The surface we are looking at belongs to the ribonuclease P protein component from Gammaproteobacteria. Here a helix lies against a beta sheet, presenting aromatic and aliphatic side chains within a rim of lysines and arginines. A 92-residue minibinder covers this patch.

The target's sequence: MCQSSFSKRKRLITPSQYSRVFGEPVKFYQPGFMVLCRKNTENTPRLGLAISKKKLRLAVDRNRIKRLARESFRTQLHGNSVDIVLLARNPIINMDNTQILKQLNWLWRKINQQEW

The starting binder's sequence: QNPFDYFTVDEDNVAELEGEDEDLDEDAAALVFLQLRSRDGERYLGLIDKRRRTLRAIDERDRVYTLTLRPEGGRFIVRNVLRQLYEHLRRQ

Folding the sequences together gives this model.
Amino acid sequence: MCQSSFSKRKRLITPSQYSRVFGEPVKFYQPGFMVLCRKNTENTPRLGLAISKKKLRLAVDRNRIKRLARESFRTQLHGNSVDIVLLARNPIINMDNTQILKQLNWLWRKINQQEW
Amino acid sequence: QNPFDYFTVDEDNVAELEGEDEDLDEDAAALVFLQLRSRDGERYLGLIDKRRRTLRAIDERDRVYTLTLRPEGGRFIVRNVLRQLYEHLRRQ
């Protein structure tokens, strides 16, 4: 219950939440990821994930990427009022956890440096 | 195949929302993310809402285009969405 509520508060859930980010995004890129970011009024960062089943056909691979993204997001982003859509990109299929985490942490650092 | 198609999908990427599904809004499952390349090489990001039949697209200069998609045969077809985006851009 409590853990579920915390996770939901930190997630983008509805179509309008995702579409809102596309209205005025700030973008950051890495070889395996792209983020679209937009200031929110929720006093917490929120994360939505977009991962292609066509590129990552095995559920274990998709779950690995989702886990790494959510864990690094939770530990690196605090206090910022920003909505984030994270898109996985083609090269990610050939990356190990260390490469993925390095790219994710770089993205989170850029987001923390941005004034929201 | 069609020599008049202006866009190609840069990845064949209908990226549907994937997550811990306990709390996802049923309408969020209707979202489709696209990465596109125009004939001139310009890249676009697209978000299709299949239920509301809208497209929001972002070009490399961060210009945002919002379209209401007209029905074409009653089924969602990415090529028809891309044609409508092309028509919209020509009017700009």

Every structure and every verdict on binding here comes from computation, not from experiment.

At the outset, binder Leu31, Phe33 and Leu47 gather around the target helix bearing Tyr18 and Phe22, while acidic residues reach toward the rim. Each trial changes the binder, starting from the running best.

We begin with Leu47→Tyr, and predicted affinity is lower. The leucine rests against target Tyr18, Ser19 and Phe22, whereas with tyrosine the binder cannot be placed reliably. The larger ring may simply not fit.

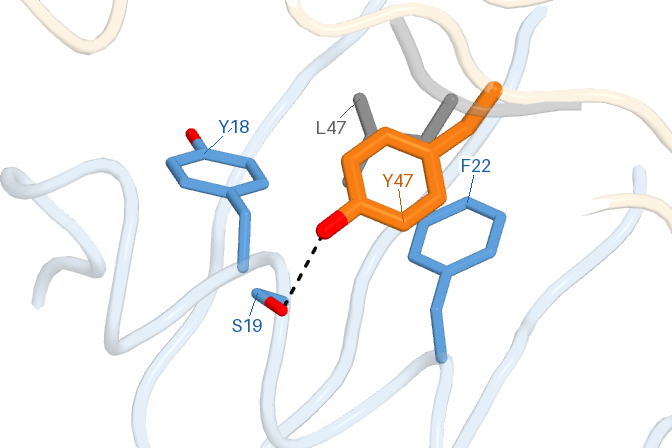
Leu47→Tyr, with the old side chain in gray, the new one in orange, and target Tyr18, Ser19 and Phe22 in blue. In every panel, a dashed line is a polar contact in that particular model; the text follows the consensus of the predictions, so the two can differ.

Gly19→Asp leaves predicted affinity about the same. Neither residue makes lasting contact from this loop, and a salt bridge from binder Asp23 to target Lys8 disappears at no evident cost. We keep glycine.

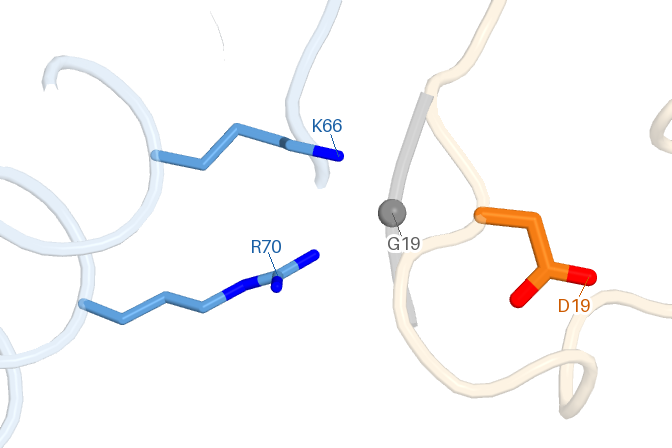
Gly19→Asp, shown with target Lys66 and Arg70.

Next door, Glu20→Asp gives a comparable predicted binder and is not kept. Neither acid engages the target steadily. Binder Asp23 again lets go of target Lys8, and binder Val64 leaves target Gly23.

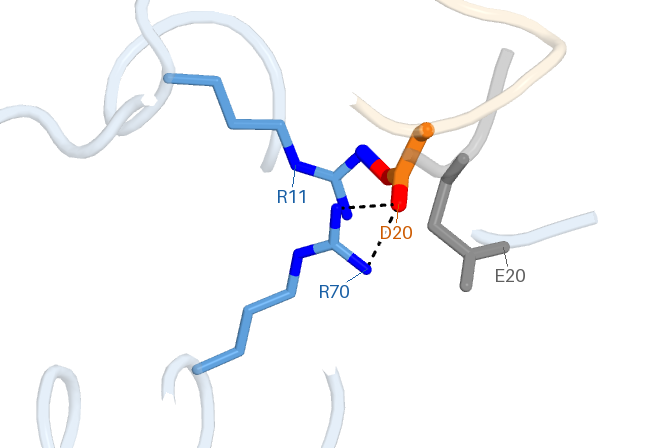
Glu20→Asp, shown with target Arg11 and Arg70.

With Glu11→Gln, predicted affinity is essentially unchanged. Both side chains only graze target Lys55, while binder Asp23 trades target Lys8 for Arg11, so the Lys8 bridge looks dispensable. The starting design remains the running best.

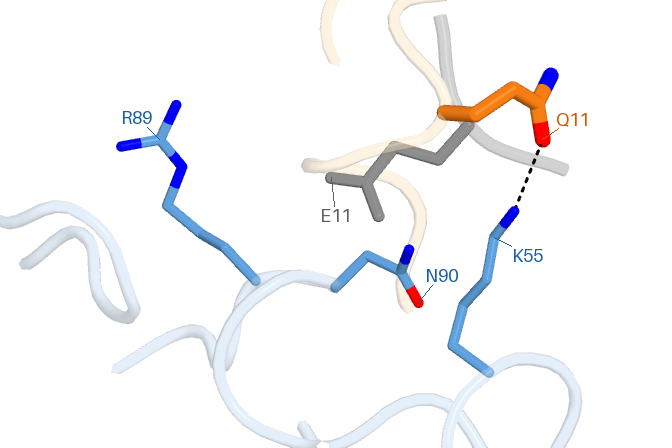
Glu11→Gln, with target Lys55, Arg89 and Asn90.

Gly46→Lys makes a far poorer predicted binder. The glycine lies in a strand, just brushing target Phe22, and the lysine version has no dependable binding arrangement. A long, charged side chain may disrupt the local packing.

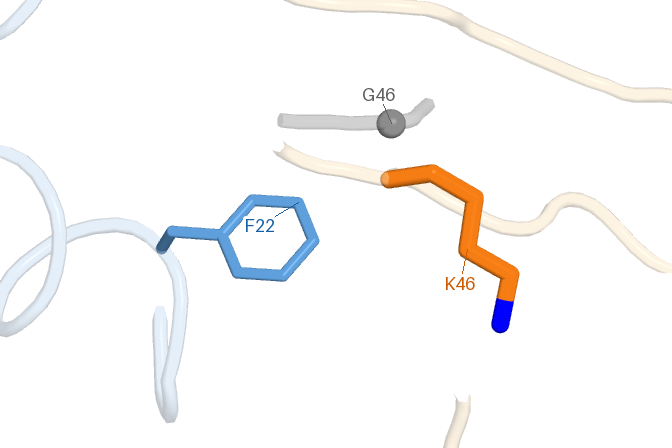
Gly46→Lys, shown with target Phe22.

Now a pair, Asn13→Phe + Ala28→Val, and predicted affinity is higher. Where asparagine has no stable partner, phenylalanine lies across the target's sheet, touching Ala50, Ile51, Ser52, Leu87, Ala88 and Arg89. Valine keeps alanine's contacts with target Thr14 and Pro15. Binder Val14 gains a backbone hydrogen bond with target Ile51, as paired strands do, while binder Ala15 and Leu17 give up some packing. Burying the aromatic ring is a plausible explanation, but the substitutions arrive together, so we cannot divide the credit. Both enter the running best.

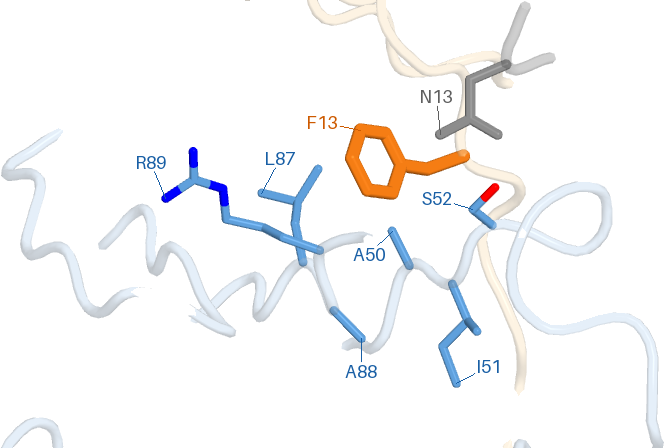
Asn13→Phe, with the old binder laid onto the new pose, beside target Ala50 to Ser52 and Leu87 to Arg89.

Predicted affinity is much lower with Leu31→Arg. Leucine covers target Pro15 and Tyr18; arginine holds on to Pro15, hydrogen bonding to its backbone, but abandons Tyr18. The binder shifts, its Phe33 also loses Tyr18, and its Glu16 replaces Val14 in pairing with target Ile51. A new hydrogen bond apparently cannot make up for nonpolar cover over that ring.

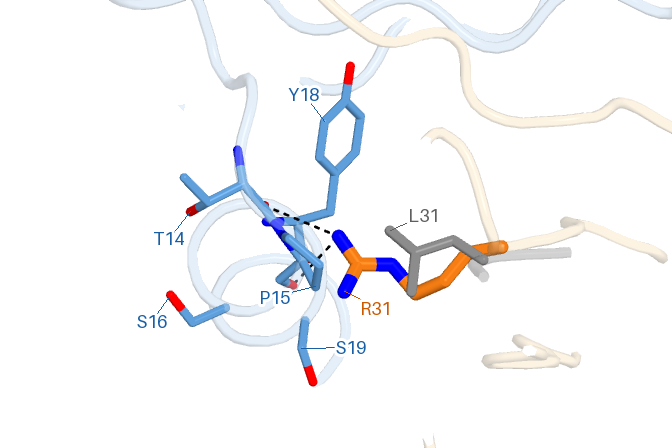
Leu31→Arg, with target residues including Pro15 and Tyr18.

Glu18→Asp makes little difference to predicted affinity. Glutamate only skims target Arg70, whereas aspartate, in a shifted pose, forms salt bridges with target Lys53 and Lys66. However, binder Phe13 slips off target Leu87 and Ala88, and the backbone pairing at binder Val14 breaks. Gains and losses may cancel, and the running best stands.

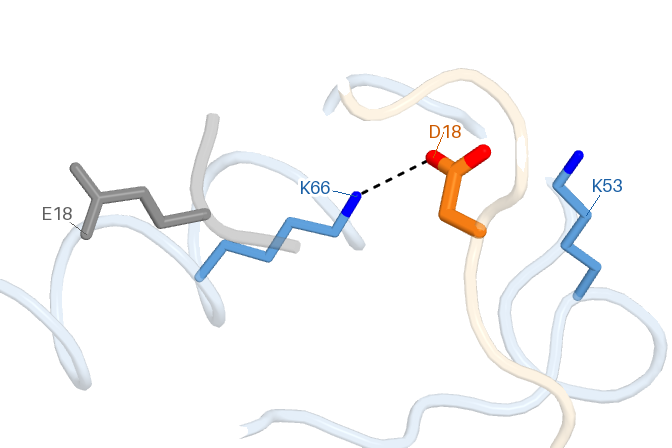
Glu18→Asp, with the old binder laid onto the new pose, beside target Lys53 and Lys66.

Leu45→Ala + Arg56→Glu yields a much poorer predicted binder. Binder position 45 exchanges target Met34 for Phe22. Position 56 still touches Phe22 but loses its hydrogen bond to the backbone of target Ser19, since glutamate cannot donate as arginine does. Either substitution, or both, could be responsible.

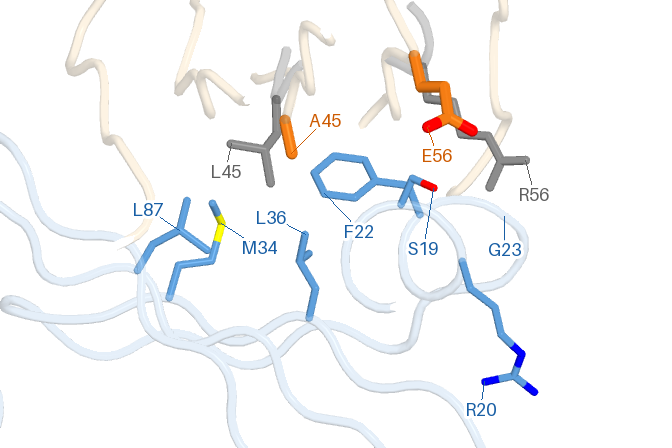
Leu45→Ala + Arg56→Glu, with target Ser19, Phe22, Met34 and Leu36.

With Val14→Glu, we get a better predicted binder. The backbone bond to target Ile51 survives, and the new side chain lies along target Lys53 and forms a salt bridge with it. Binder Glu16 and Arg56 also add packing, against target Leu49 and Gly23 respectively. The likely benefit is a charge pair gained without sacrificing strand pairing. Glu14 joins the running best.

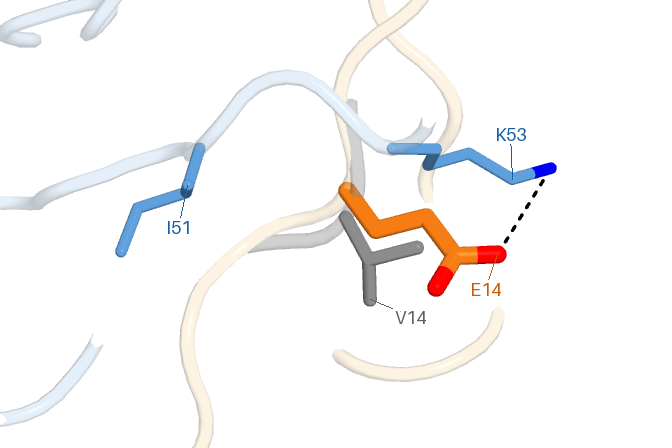
Val14→Glu, shown with target Ile51 and Lys53.

Asp62→Tyr lowers predicted affinity. Aspartate forms a salt bridge with target Lys27, while tyrosine scarcely reaches that lysine or Pro25. Contacts rearrange elsewhere too, with binder Glu11 losing target Ser52, but the missing charge pair is the simplest explanation.

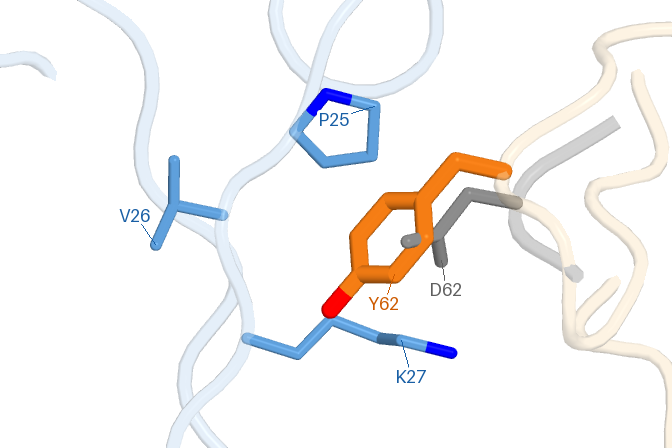
Asp62→Tyr, with target Pro25, Val26 and Lys27.

After Glu16→Ala, predicted affinity holds about level. Salt bridges to target Arg62 and Lys66 vanish, yet alanine retains the backbone bond to target Leu49 and the packing against Leu49, Ile51 and Lys66. Backbone placement seems to matter more than charge here. The running best keeps glutamate.

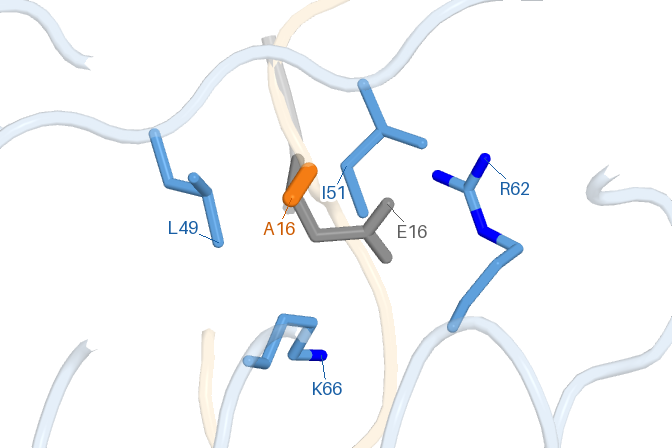
Glu16→Ala, with target Leu49, Ile51, Arg62 and Lys66.

The trial of Phe13→Arg + Leu47→Tyr gives far lower predicted affinity. It replaces hydrophobic residues facing both the target's sheet and its helix, and no trustworthy pose emerges. The tyrosine is unfavorable alone in the starting design, so we cannot tell how much the arginine contributes.

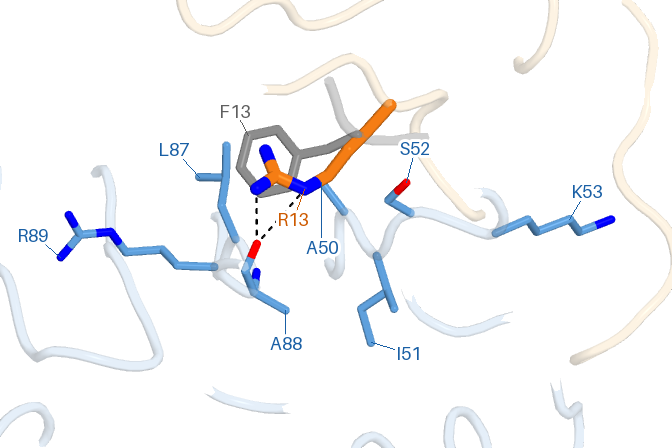
Phe13→Arg, with target Ala50 to Lys53 and Leu87 to Arg89.

Arg56→Pro produces a far poorer predicted binder. Proline still meets target Phe22 but loses Gly23 and the hydrogen bond to Ser19, and some contacts of binder Glu11 and Glu16 loosen. Glutamate at position 56 loses that same bond, which suggests it matters, although proline may also distort the binder's strand.

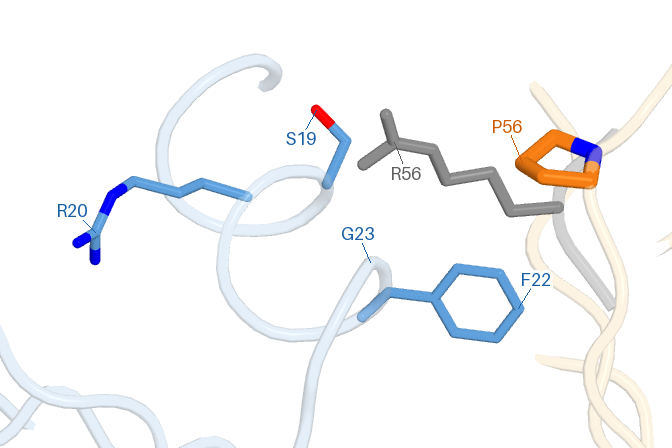
Arg56→Pro, with target Ser19, Arg20, Phe22 and Gly23.

For Glu18→Leu, predicted affinity is higher. In the running best, the glutamate has by now formed a salt bridge with target Arg70. Leucine instead settles against the target's Phe6, Leu47, Gly48 and Leu49, while its backbone hydrogen bonds to Arg70. Binder Phe13 also picks up target Met34, and the backbone of binder Leu17 bonds to target Lys66. Leucine appears to exploit a nonpolar patch that neither acid uses, and we carry it forward.

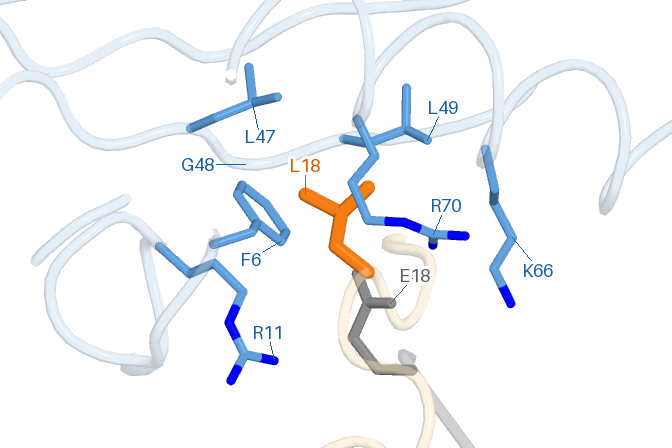
Glu18→Leu, with the old binder laid onto the new pose, beside target Phe6, Leu47, Gly48, Leu49 and Arg70.

Val64→Ser is a poorer predicted binder. Valine sits against target Gly23, whereas the smaller, polar serine hardly contacts Gly23 or Phe22, and binder Phe13 loses target Met34. Glycine leaves the helix backbone exposed, and valine probably covers it better.

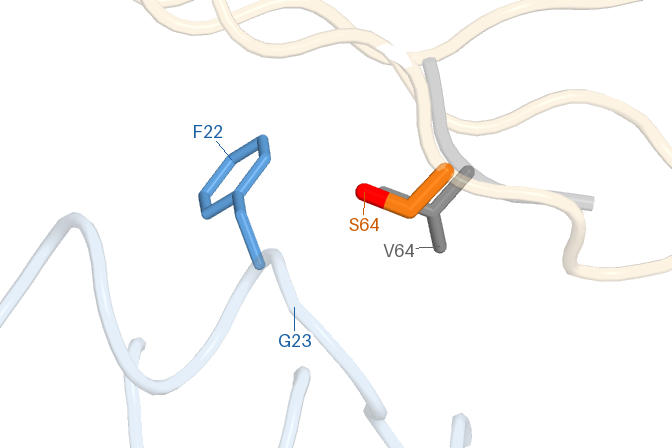
Val64→Ser, shown with target Phe22 and Gly23.

The best design overall therefore carries Asn13→Phe + Val14→Glu + Glu18→Leu + Ala28→Val. It is a far better predicted binder than the start, and its interface is modelled with confidence.

Its sequence: QNPFDYFTVDEDFEAELLGEDEDLDEDVAALVFLQLRSRDGERYLGLIDKRRRTLRAIDERDRVYTLTLRPEGGRFIVRNVLRQLYEHLRRQ

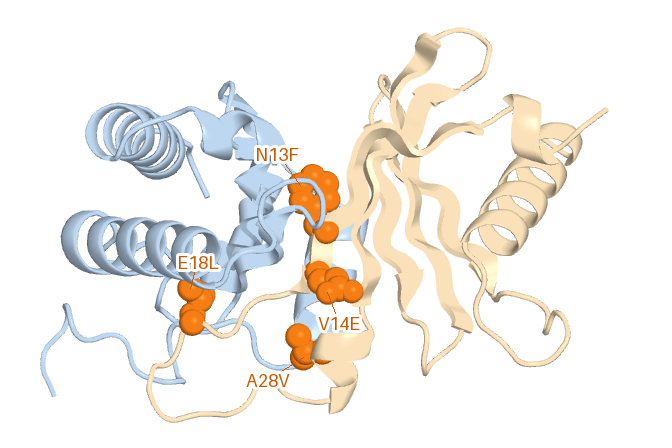
The whole final complex, with the target in pale blue, the binder in pale orange, and side chains that differ from the start as orange spheres.

So what does this target want? Over its helix, the predictions favor close nonpolar cover: binder Leu31, Phe33 and Leu47 around target Tyr18 and Phe22, and binder Val64 on target Gly23. They also favor arginine at binder position 56, donating a hydrogen bond to the helix backbone.

Along the target's sheet, they favor backbone pairing through binder positions 14 and 16, flanked by leucine at 18 and phenylalanine at 13, the latter introduced only together with valine at 28. Acids suit binder positions 14 and 62, opposite target Lys53 and Lys27, while the salt bridges from binder positions 16 and 23 appear optional.

The predictions argue against charge at binder position 31, a bulky ring at 47, lysine in place of Gly46, proline at 56 and a small polar residue at 64. Even on so basic a target, they favor adding charge only where hydrophobic packing and backbone pairing stay intact.